User: How can a nanobody grip a helical surface where nonpolar alanines and isoleucines, which favor burial, lie among glutamates, which favor water or a polar partner? The target is an acyl carrier protein from Enterobacterales.

Target sequence: MSHENIHARLKELVAEILEVDSAEIAEDALFKTEFGADSITGIEILAAIEAEFGIHLPESHIEKMTDMNSIYTMMQEISATQLEETGQ

Starting nanobody: QVQLVESGGGLVQAGGSLRLSCAASGFTYRPLLMGWYRQAPGKEREFVAAIIVRSGNTYYADSVKGRFTISRDNAKNTVYLQMNSLKPEDTAVYYCAVMAQPLSPGGKIETYWGQGTQVTVSS

Predicted structure:
Amino acid sequence: MSHENIHARLKELVAEILEVDSAEIAEDALFKTEFGADSITGIEILAAIEAEFGIHLPESHIEKMTDMNSIYTMMQEISATQLEETGQ
Amino acid sequence: QVQLVESGGGLVQAGGSLRLSCAASGFTYRPLLMGWYRQAPGKEREFVAAIIVRSGNTYYADSVKGRFTISRDNAKNTVYLQMNSLKPEDTAVYYCAVMAQPLSPGGKIETYWGQGTQVTVSS
């Protein structure tokens, strides 16, 4: 899966969870302050990413579910290893 | 379509226990996250507990840690909330929620809500 396709799909998942249009999500917007995300939102995003991409994310990665930049950076770090190994 | 049916609510004295159940049926969706929320009169709905379906990992609001336990019956798509050491501030309508992925390719993740069950804790 290309970097552009991964980013677009991540943004769709986050938008669905935040219940906003994906176009409303600036890359550096904090979900908590800009969209009213609560303590469960990071867990929802983690579960959705695991399901969509068929990967396992440690619980500590919940701390990275704060904005699109942080999520995408996390995904870039694992994509060369886990996503390629899953036969994407 | 997906139907969520909560049960187990009622009136209990402070210090008592209740066990809530949520049976999910009609799944053409893959459940990802199952949980409980609550809403007291005049307040916003708040998170209580959740379980990730694939891993079994559990998460709790600070106000209920050590008192409430979420669990799941994998075979029946049923989620439970064991509520111990209940306090009057636990009085609320408790809602079951399921975040699920459609089985069809490209489908959107959606969250489904039950109709709620009343828990009343008297002092």

Reply: It has to cover the nonpolar patches without stranding the charges. Every structure and binding effect described here is computed, not measured. Numbering runs sequentially along each chain, with no antibody scheme, and mutations are always in the binder.

User: What does phenylalanine in place of Leu32 do?

Reply: Predicted affinity increases, and this design becomes the running best. In CDR1, the leucine touches only target Ala51, whereas the ring also covers Ala47 and Ala48. Alanines leave a shallow nonpolar patch on a helix, which plausibly suits a broad, flat side chain. Elsewhere, binder Tyr37 gains a hydrogen bond to target Glu44, though binder Ile109 leaves target Ala48.

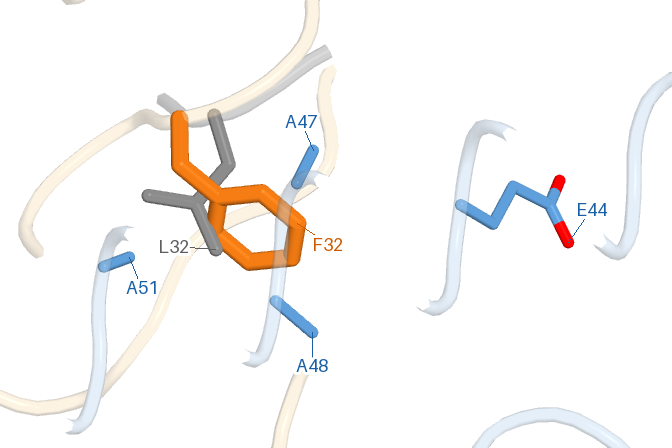
Phenylalanine (orange) in place of Leu32 (gray), with target Glu44, Ala47, Ala48 and Ala51 in blue. Each close-up shows one of several predicted models, with close polar atoms joined by dashes; the discussion ignores those that don't recur across predictions.

User: And alanine in place of Phe32?

Reply: That is expected to hurt, so phenylalanine stays. The methyl group reaches target Ala47 but gives up Ala48 and Ala51. Binder Met99 picks up target Ala48, apparently too little to replace the ring.

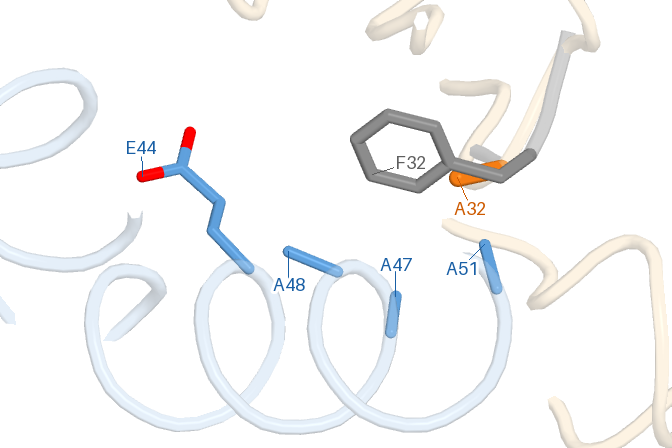
Alanine in place of Phe32, beside target Ala47, Ala48 and Ala51.

User: What about arginine in place of Leu33, aspartate in place of Arg54 and tyrosine in place of Gly106?

Reply: Predicted affinity decreases sharply, and none is kept. In the running best, Leu33 rests against target Glu44, Arg54 in CDR2 hydrogen-bonds to the backbone of target Ile55, and Gly106 in CDR3 grazes target Arg9 and Glu52. The variant cannot be placed reliably, so its contacts are unknown. Aspartate cannot donate hydrogen bonds as arginine does, which may contribute.

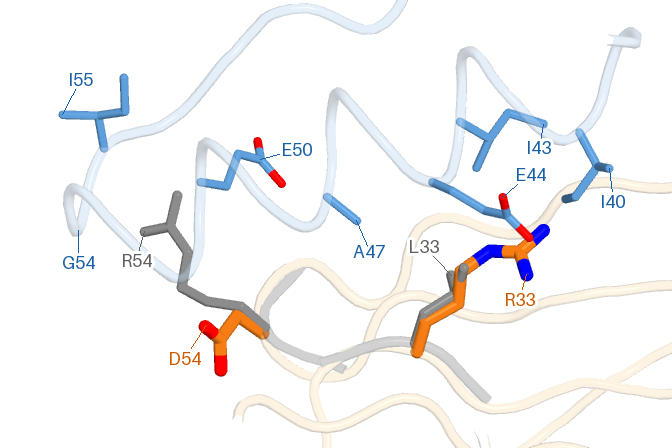
Arginine in place of Leu33 and aspartate in place of Arg54, laid onto the earlier design's pose near target Glu44, Glu50 and Ile55.

User: How about methionine in place of Arg30, histidine in place of Ser55 and leucine in place of Gln101?

Reply: Together they are predicted to strengthen binding, and all join the running best. Ser55 has no lasting partner, while His55 hydrogen-bonds to target Glu50. Leu101 gives up glutamine's hydrogen bonds to target Glu52 but still lies against it and Ala51. Met30, like the arginine, only brushes target Ala51. The new hydrogen bond or the more nonpolar cover could be responsible, but their effects are not separated.

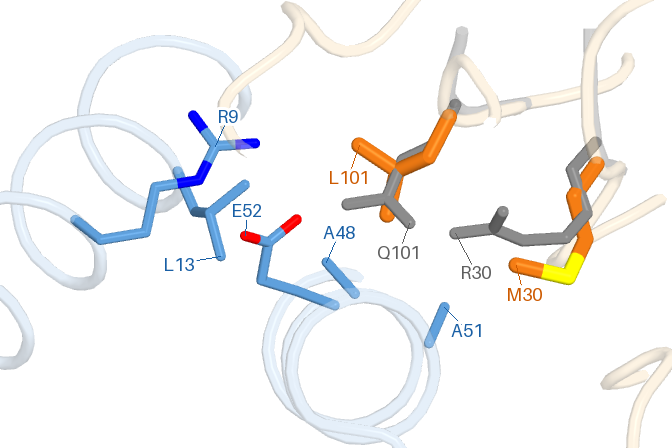
Leucine in place of Gln101 and methionine in place of Arg30, near target Ala51 and Glu52.

User: What happens with lysine in place of Leu33, on its own?

Reply: It is predicted to weaken binding greatly, so leucine remains. Leu33 sits against target Glu44, which might seem to invite a positive charge, yet the lysine design has no dependable bound arrangement. The position may be too enclosed to accept a charge stripped of its water.

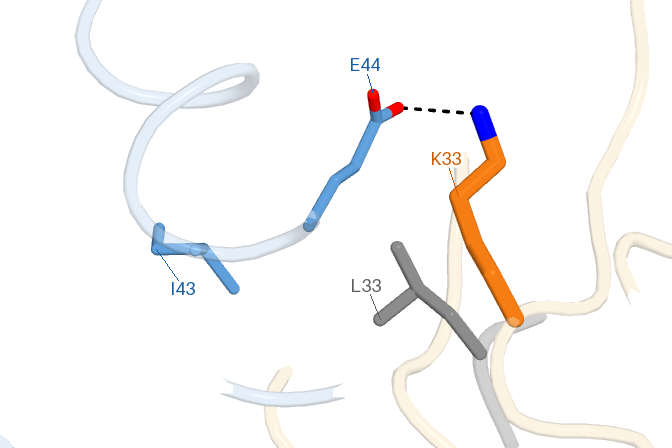
Lysine in place of Leu33, with target Ile43 and Glu44.

User: Suppose the design has tyrosine in place of His55, arginine in place of Tyr59 and asparagine in place of Leu101?

Reply: That is expected to hurt badly, and the running best stands. The mutations remove the histidine bonded to target Glu50, the ring lying on target Ile43, Glu59 and Ile62, and the leucine over target Ala51 and Glu52. Lost nonpolar packing is a reasonable guess, though there is no trustworthy complex to check it against.

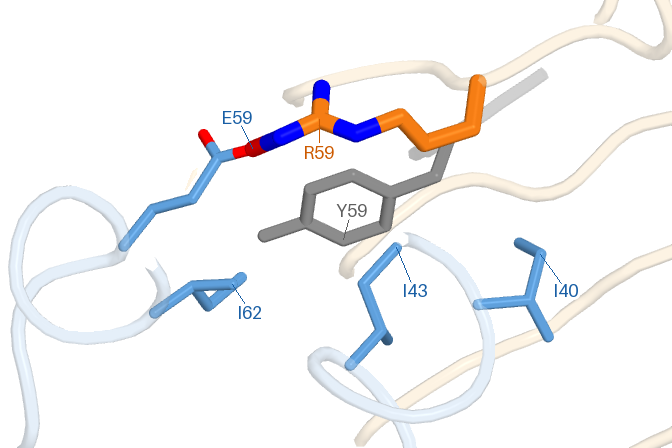
Arginine in place of Tyr59, near target Ile43, Glu59 and Ile62.

User: What of leucine in place of Phe32, arginine in place of Leu101 and phenylalanine in place of Ile109?

Reply: Predicted affinity decreases steeply, so these are dropped. Leu32 holds only Ala51 of the target's alanine patch. Arg101 forms salt bridges with target Glu16 and Glu52, but comes close to the like charge of target Arg9. Phe109 reaches target Ala48 while losing Ile17 and the backbone hydrogen bond to Glu16. Binder Tyr37 also loses its bond to target Glu44, as do binder Gly106 and Gly107 to target Arg9. New salt bridges evidently need not offset such disruption.

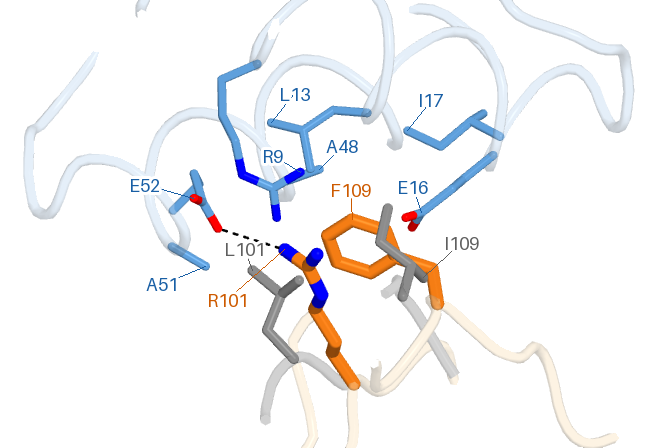
Phenylalanine in place of Ile109 and arginine in place of Leu101, with target Arg9, Leu13, Glu16 and Glu52.

User: And arginine in place of Phe32, isoleucine in place of Arg54 and leucine in place of Met99?

Reply: This set is predicted to weaken binding severely and is not adopted. In the running best, Phe32 covers the target's alanines, Arg54 skims the target around Ile55, and Met99 leans on target Glu44. The variant's placement is uncertain, but alanines would offer arginine's charge no partner.

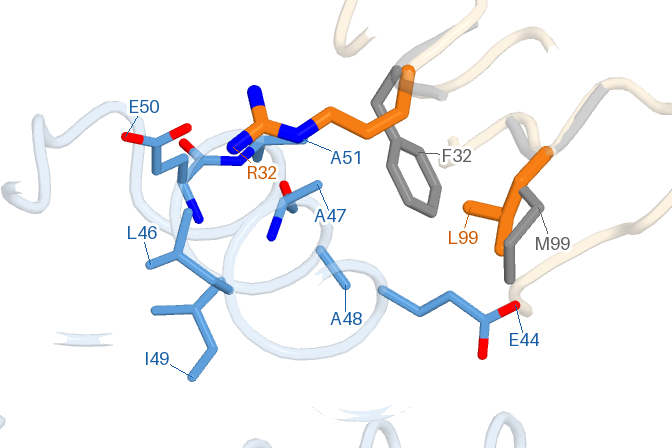
Arginine in place of Phe32 and leucine in place of Met99, laid onto the earlier design's pose beside target Glu44, Ala47, Ala48 and Ala51.

User: What follows from glutamate in place of Tyr29, arginine in place of Lys108 and serine in place of Glu110?

Reply: The combination is expected to help and becomes the running best. Lys108 simply rests against target Glu16, whereas Arg108 adds a salt bridge, perhaps because its forked end pairs well with a carboxylate. The backbone hydrogen bond of binder Gly106 moves from target Arg9 to Glu52. Positions 29 and 110 have no persistent target contact before or after, though indirect contributions remain possible.

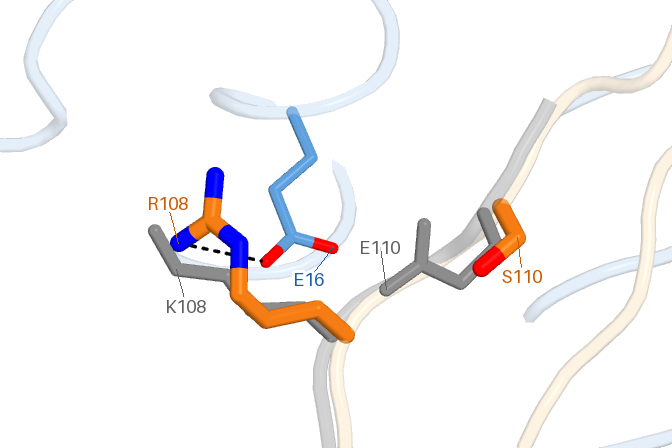
Arginine in place of Lys108 and serine in place of Glu110, with target Glu16.

User: How does the design fare with arginine in place of Leu101, phenylalanine in place of Pro105 and alanine in place of Gly106?

Reply: Its predicted affinity decreases greatly, and nothing carries forward. Arg101 only grazes target Ala51 and Glu52, Phe105 loses proline's faint contacts, and Ala106 lacks the backbone hydrogen bond to target Glu52. Replacing both a rigid proline and a flexible glycine may reshape CDR3.

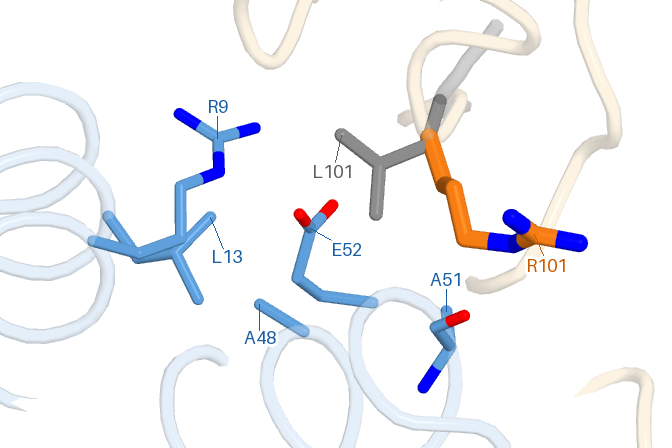
Arginine in place of Leu101, near target Arg9, Ala51 and Glu52.

User: What about glutamine in place of Phe32, serine in place of His55 and arginine in place of Leu103?

Reply: They are expected to hurt considerably and are set aside. Gln32 retains only target Ala51, Ser55 loses the hydrogen bond to target Glu50, and position 103 stays off the interface. Binder Tyr37 also loses its bond to target Glu44. Several losses probably add up.

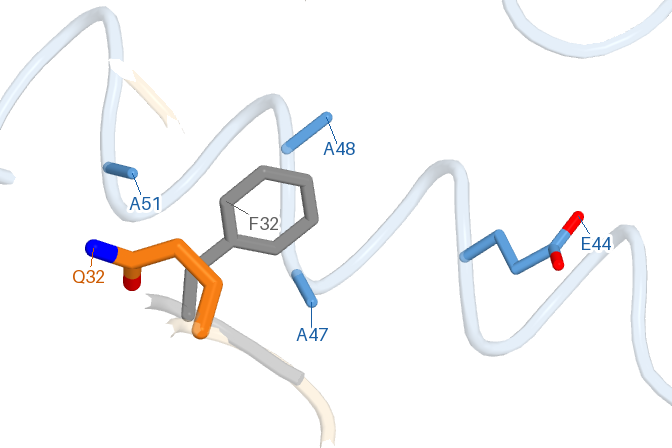
Glutamine in place of Phe32, facing target Ala47, Ala48 and Ala51.

User: And histidine in place of Leu101, tyrosine in place of Gly106 and methionine in place of Ile109?

Reply: Binding is predicted to weaken markedly, leaving the running best unchanged. His101 adds a hydrogen bond to the backbone of target Ala51, and binder Arg45 gains a salt bridge with target Glu19. However, Tyr106 loses the bond to target Glu52, Met109 no longer touches target Leu13, and binder His55 parts from target Glu50. These losses seem to outweigh the added polar contacts.

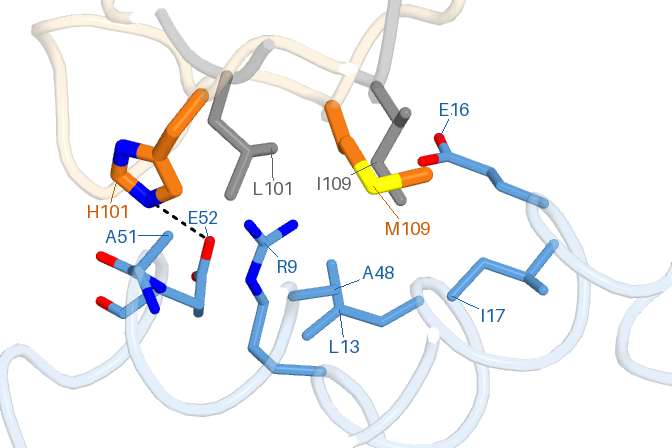
Methionine in place of Ile109 and histidine in place of Leu101, with target Leu13, Glu16, Ile17 and Ala51.

User: What comes of leucine in place of Phe32, threonine in place of Asn57 and valine in place of Ile109?

Reply: A large decrease in predicted affinity, so none is retained. Here leucine does span the target's alanine patch, and Thr57 settles against target Glu59. Valine, one carbon shorter than isoleucine, hardly reaches target Leu13 and Ile17, and the backbone bond to target Glu16 disappears. That loosening may matter, but it is not tested alone.

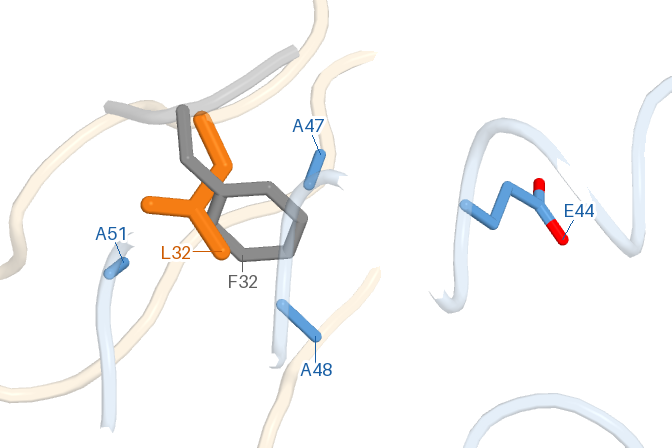
Leucine in place of Phe32, beside target Ala47, Ala48 and Ala51.

User: What if leucine in place of Phe32 comes with serine in place of His55 and arginine in place of Pro105?

Reply: That is also expected to hurt greatly and is discarded. It removes the ring over the target's alanines, the histidine partner of target Glu50, and a proline lightly touching target Glu52 and Gly87. No convincing complex emerges, so contacts cannot apportion the effect.

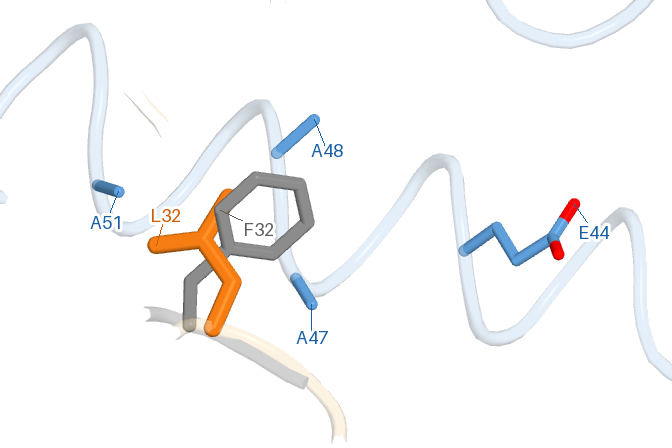
Leucine in place of Phe32, with target Glu44, Ala47, Ala48 and Ala51.

User: How about phenylalanine in place of Tyr59, tyrosine in place of Leu101 and tyrosine in place of Arg108?

Reply: Predicted affinity decreases sharply, and the running best holds. Position 59 loses its hydroxyl, position 101 grows bulkier beside target Ala51 and Glu52, and position 108 loses the charge that pairs with target Glu16. Any of these could contribute, as the binding geometry is unresolved.

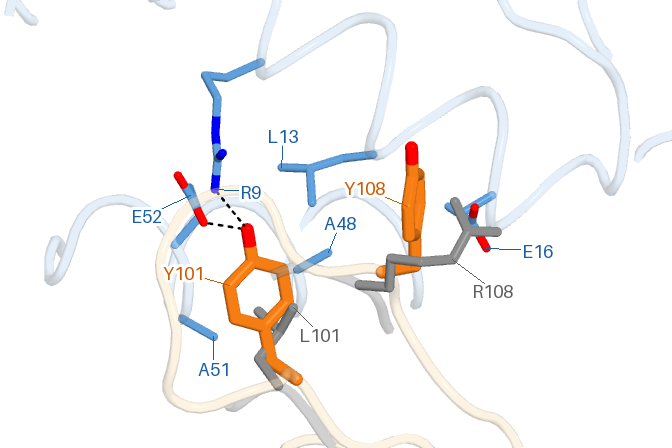
Tyrosine in place of both Leu101 and Arg108, near target Glu16, Ala51 and Glu52.

User: What does isoleucine in place of Pro31 do?

Reply: Predicted affinity is essentially unchanged, and proline stays. Although next to binder Phe32, neither side chain keeps contact with the target, which fits the neutral result.

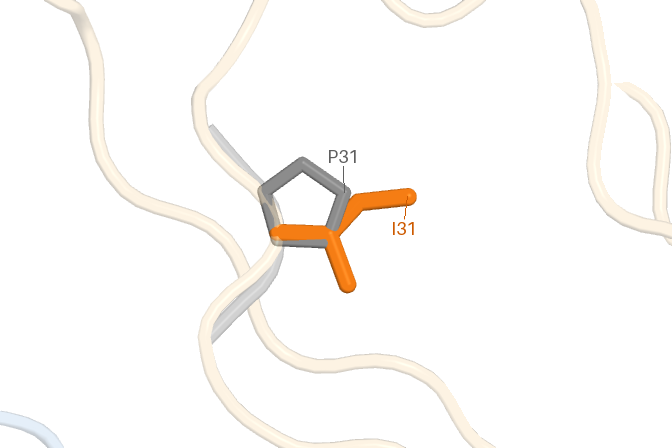
Isoleucine in place of Pro31, with no target residue close enough to be drawn.

User: And tyrosine in place of Phe32, serine in place of Met99 and lysine in place of Leu101?

Reply: These are predicted to weaken binding and are not kept. Tyr32 covers the same target alanines, and Lys101 adds a salt bridge with target Glu52, but Ser99 loses methionine's contact with target Glu44. That gap, or the cost of burying new polar groups, may explain the result.

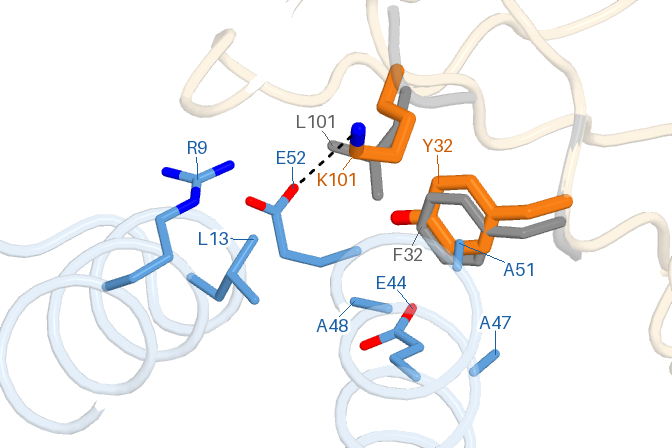
Tyrosine in place of Phe32 and lysine in place of Leu101, with target Ala47, Ala48, Ala51 and Glu52.

User: What about tyrosine in place of Phe32 with valine in place of Asn57 and lysine in place of Arg108?

Reply: The set is expected to hurt severely, so it is dropped. Tyrosine again preserves the ring's contacts, Val57 loses a marginal touch on target Glu59, and Lys108 meets target Glu16 without the salt bridge. The missing bridge is a candidate cause, though the contacts do not fully explain so large a change.

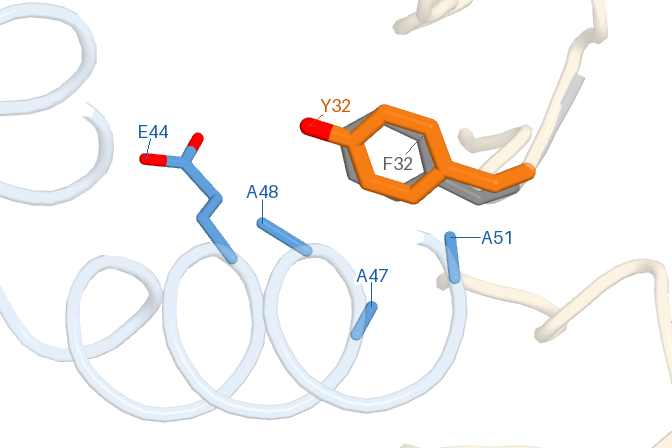
Tyrosine in place of Phe32, facing target Ala47, Ala48 and Ala51.

User: What happens with threonine in place of Phe32, tryptophan in place of Ile52 and tyrosine in place of Pro105?

Reply: Predicted affinity decreases greatly, and the running best is retained. Threonine offers less cover for the target's alanines, tryptophan may crowd the spot where binder Ile52 meets target Ile43 and Ala47, and losing proline may alter CDR3. Without a reliable bound structure, these remain inferences.

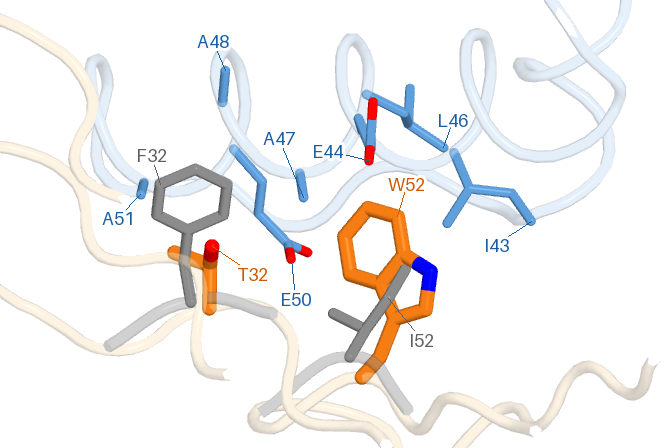
Tryptophan in place of Ile52 and threonine in place of Phe32, near target Ile43, Ala47 and Ala51.

User: Which design is best overall?

Reply: The one that adds Glu29, Met30, Phe32, His55, Leu101, Arg108 and Ser110 to the starting nanobody as substitutions. It is predicted to bind far more strongly than the start, and its interface is modelled with confidence.

Final sequence: QVQLVESGGGLVQAGGSLRLSCAASGFTEMPFLMGWYRQAPGKEREFVAAIIVRHGNTYYADSVKGRFTISRDNAKNTVYLQMNSLKPEDTAVYYCAVMALPLSPGGRISTYWGQGTQVTVSS

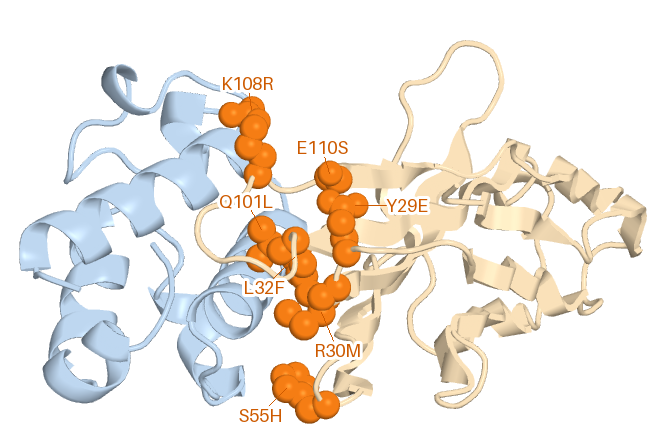
The whole final complex, with the target pale blue, the binder pale orange and side chains that differ from the start as orange spheres.

User: So what does this target want from a binder?

Reply: The predictions favor nonpolar cover for its helices, with polar partners for the surrounding glutamates. The clearest case is binder Phe32 over target Ala47, Ala48 and Ala51, preferred to leucine and alanine in single comparisons. Binder Phe47, Ile52 and Tyr59 cover the patch formed by target Ile40, Ile43 and Ile62. At target Glu44, binder Leu33 and Met99 supply packing and Tyr37 a hydrogen bond.

With evidence only from combined mutations, the predictions also favor leucine at 101 by target Ala51, isoleucine at 109 on target Leu13 and Ile17, histidine at 55 for target Glu50, arginine at 108 for target Glu16, and glycine at 106, whose backbone bonds to target Glu52.

They disfavor shrinking position 32 or putting a positive charge at 33, and every design with a polar residue at 32 or a positive one at 101 has lower predicted affinity, albeit alongside other mutations. Even on this acidic surface, they argue against trading close packing for an extra salt bridge.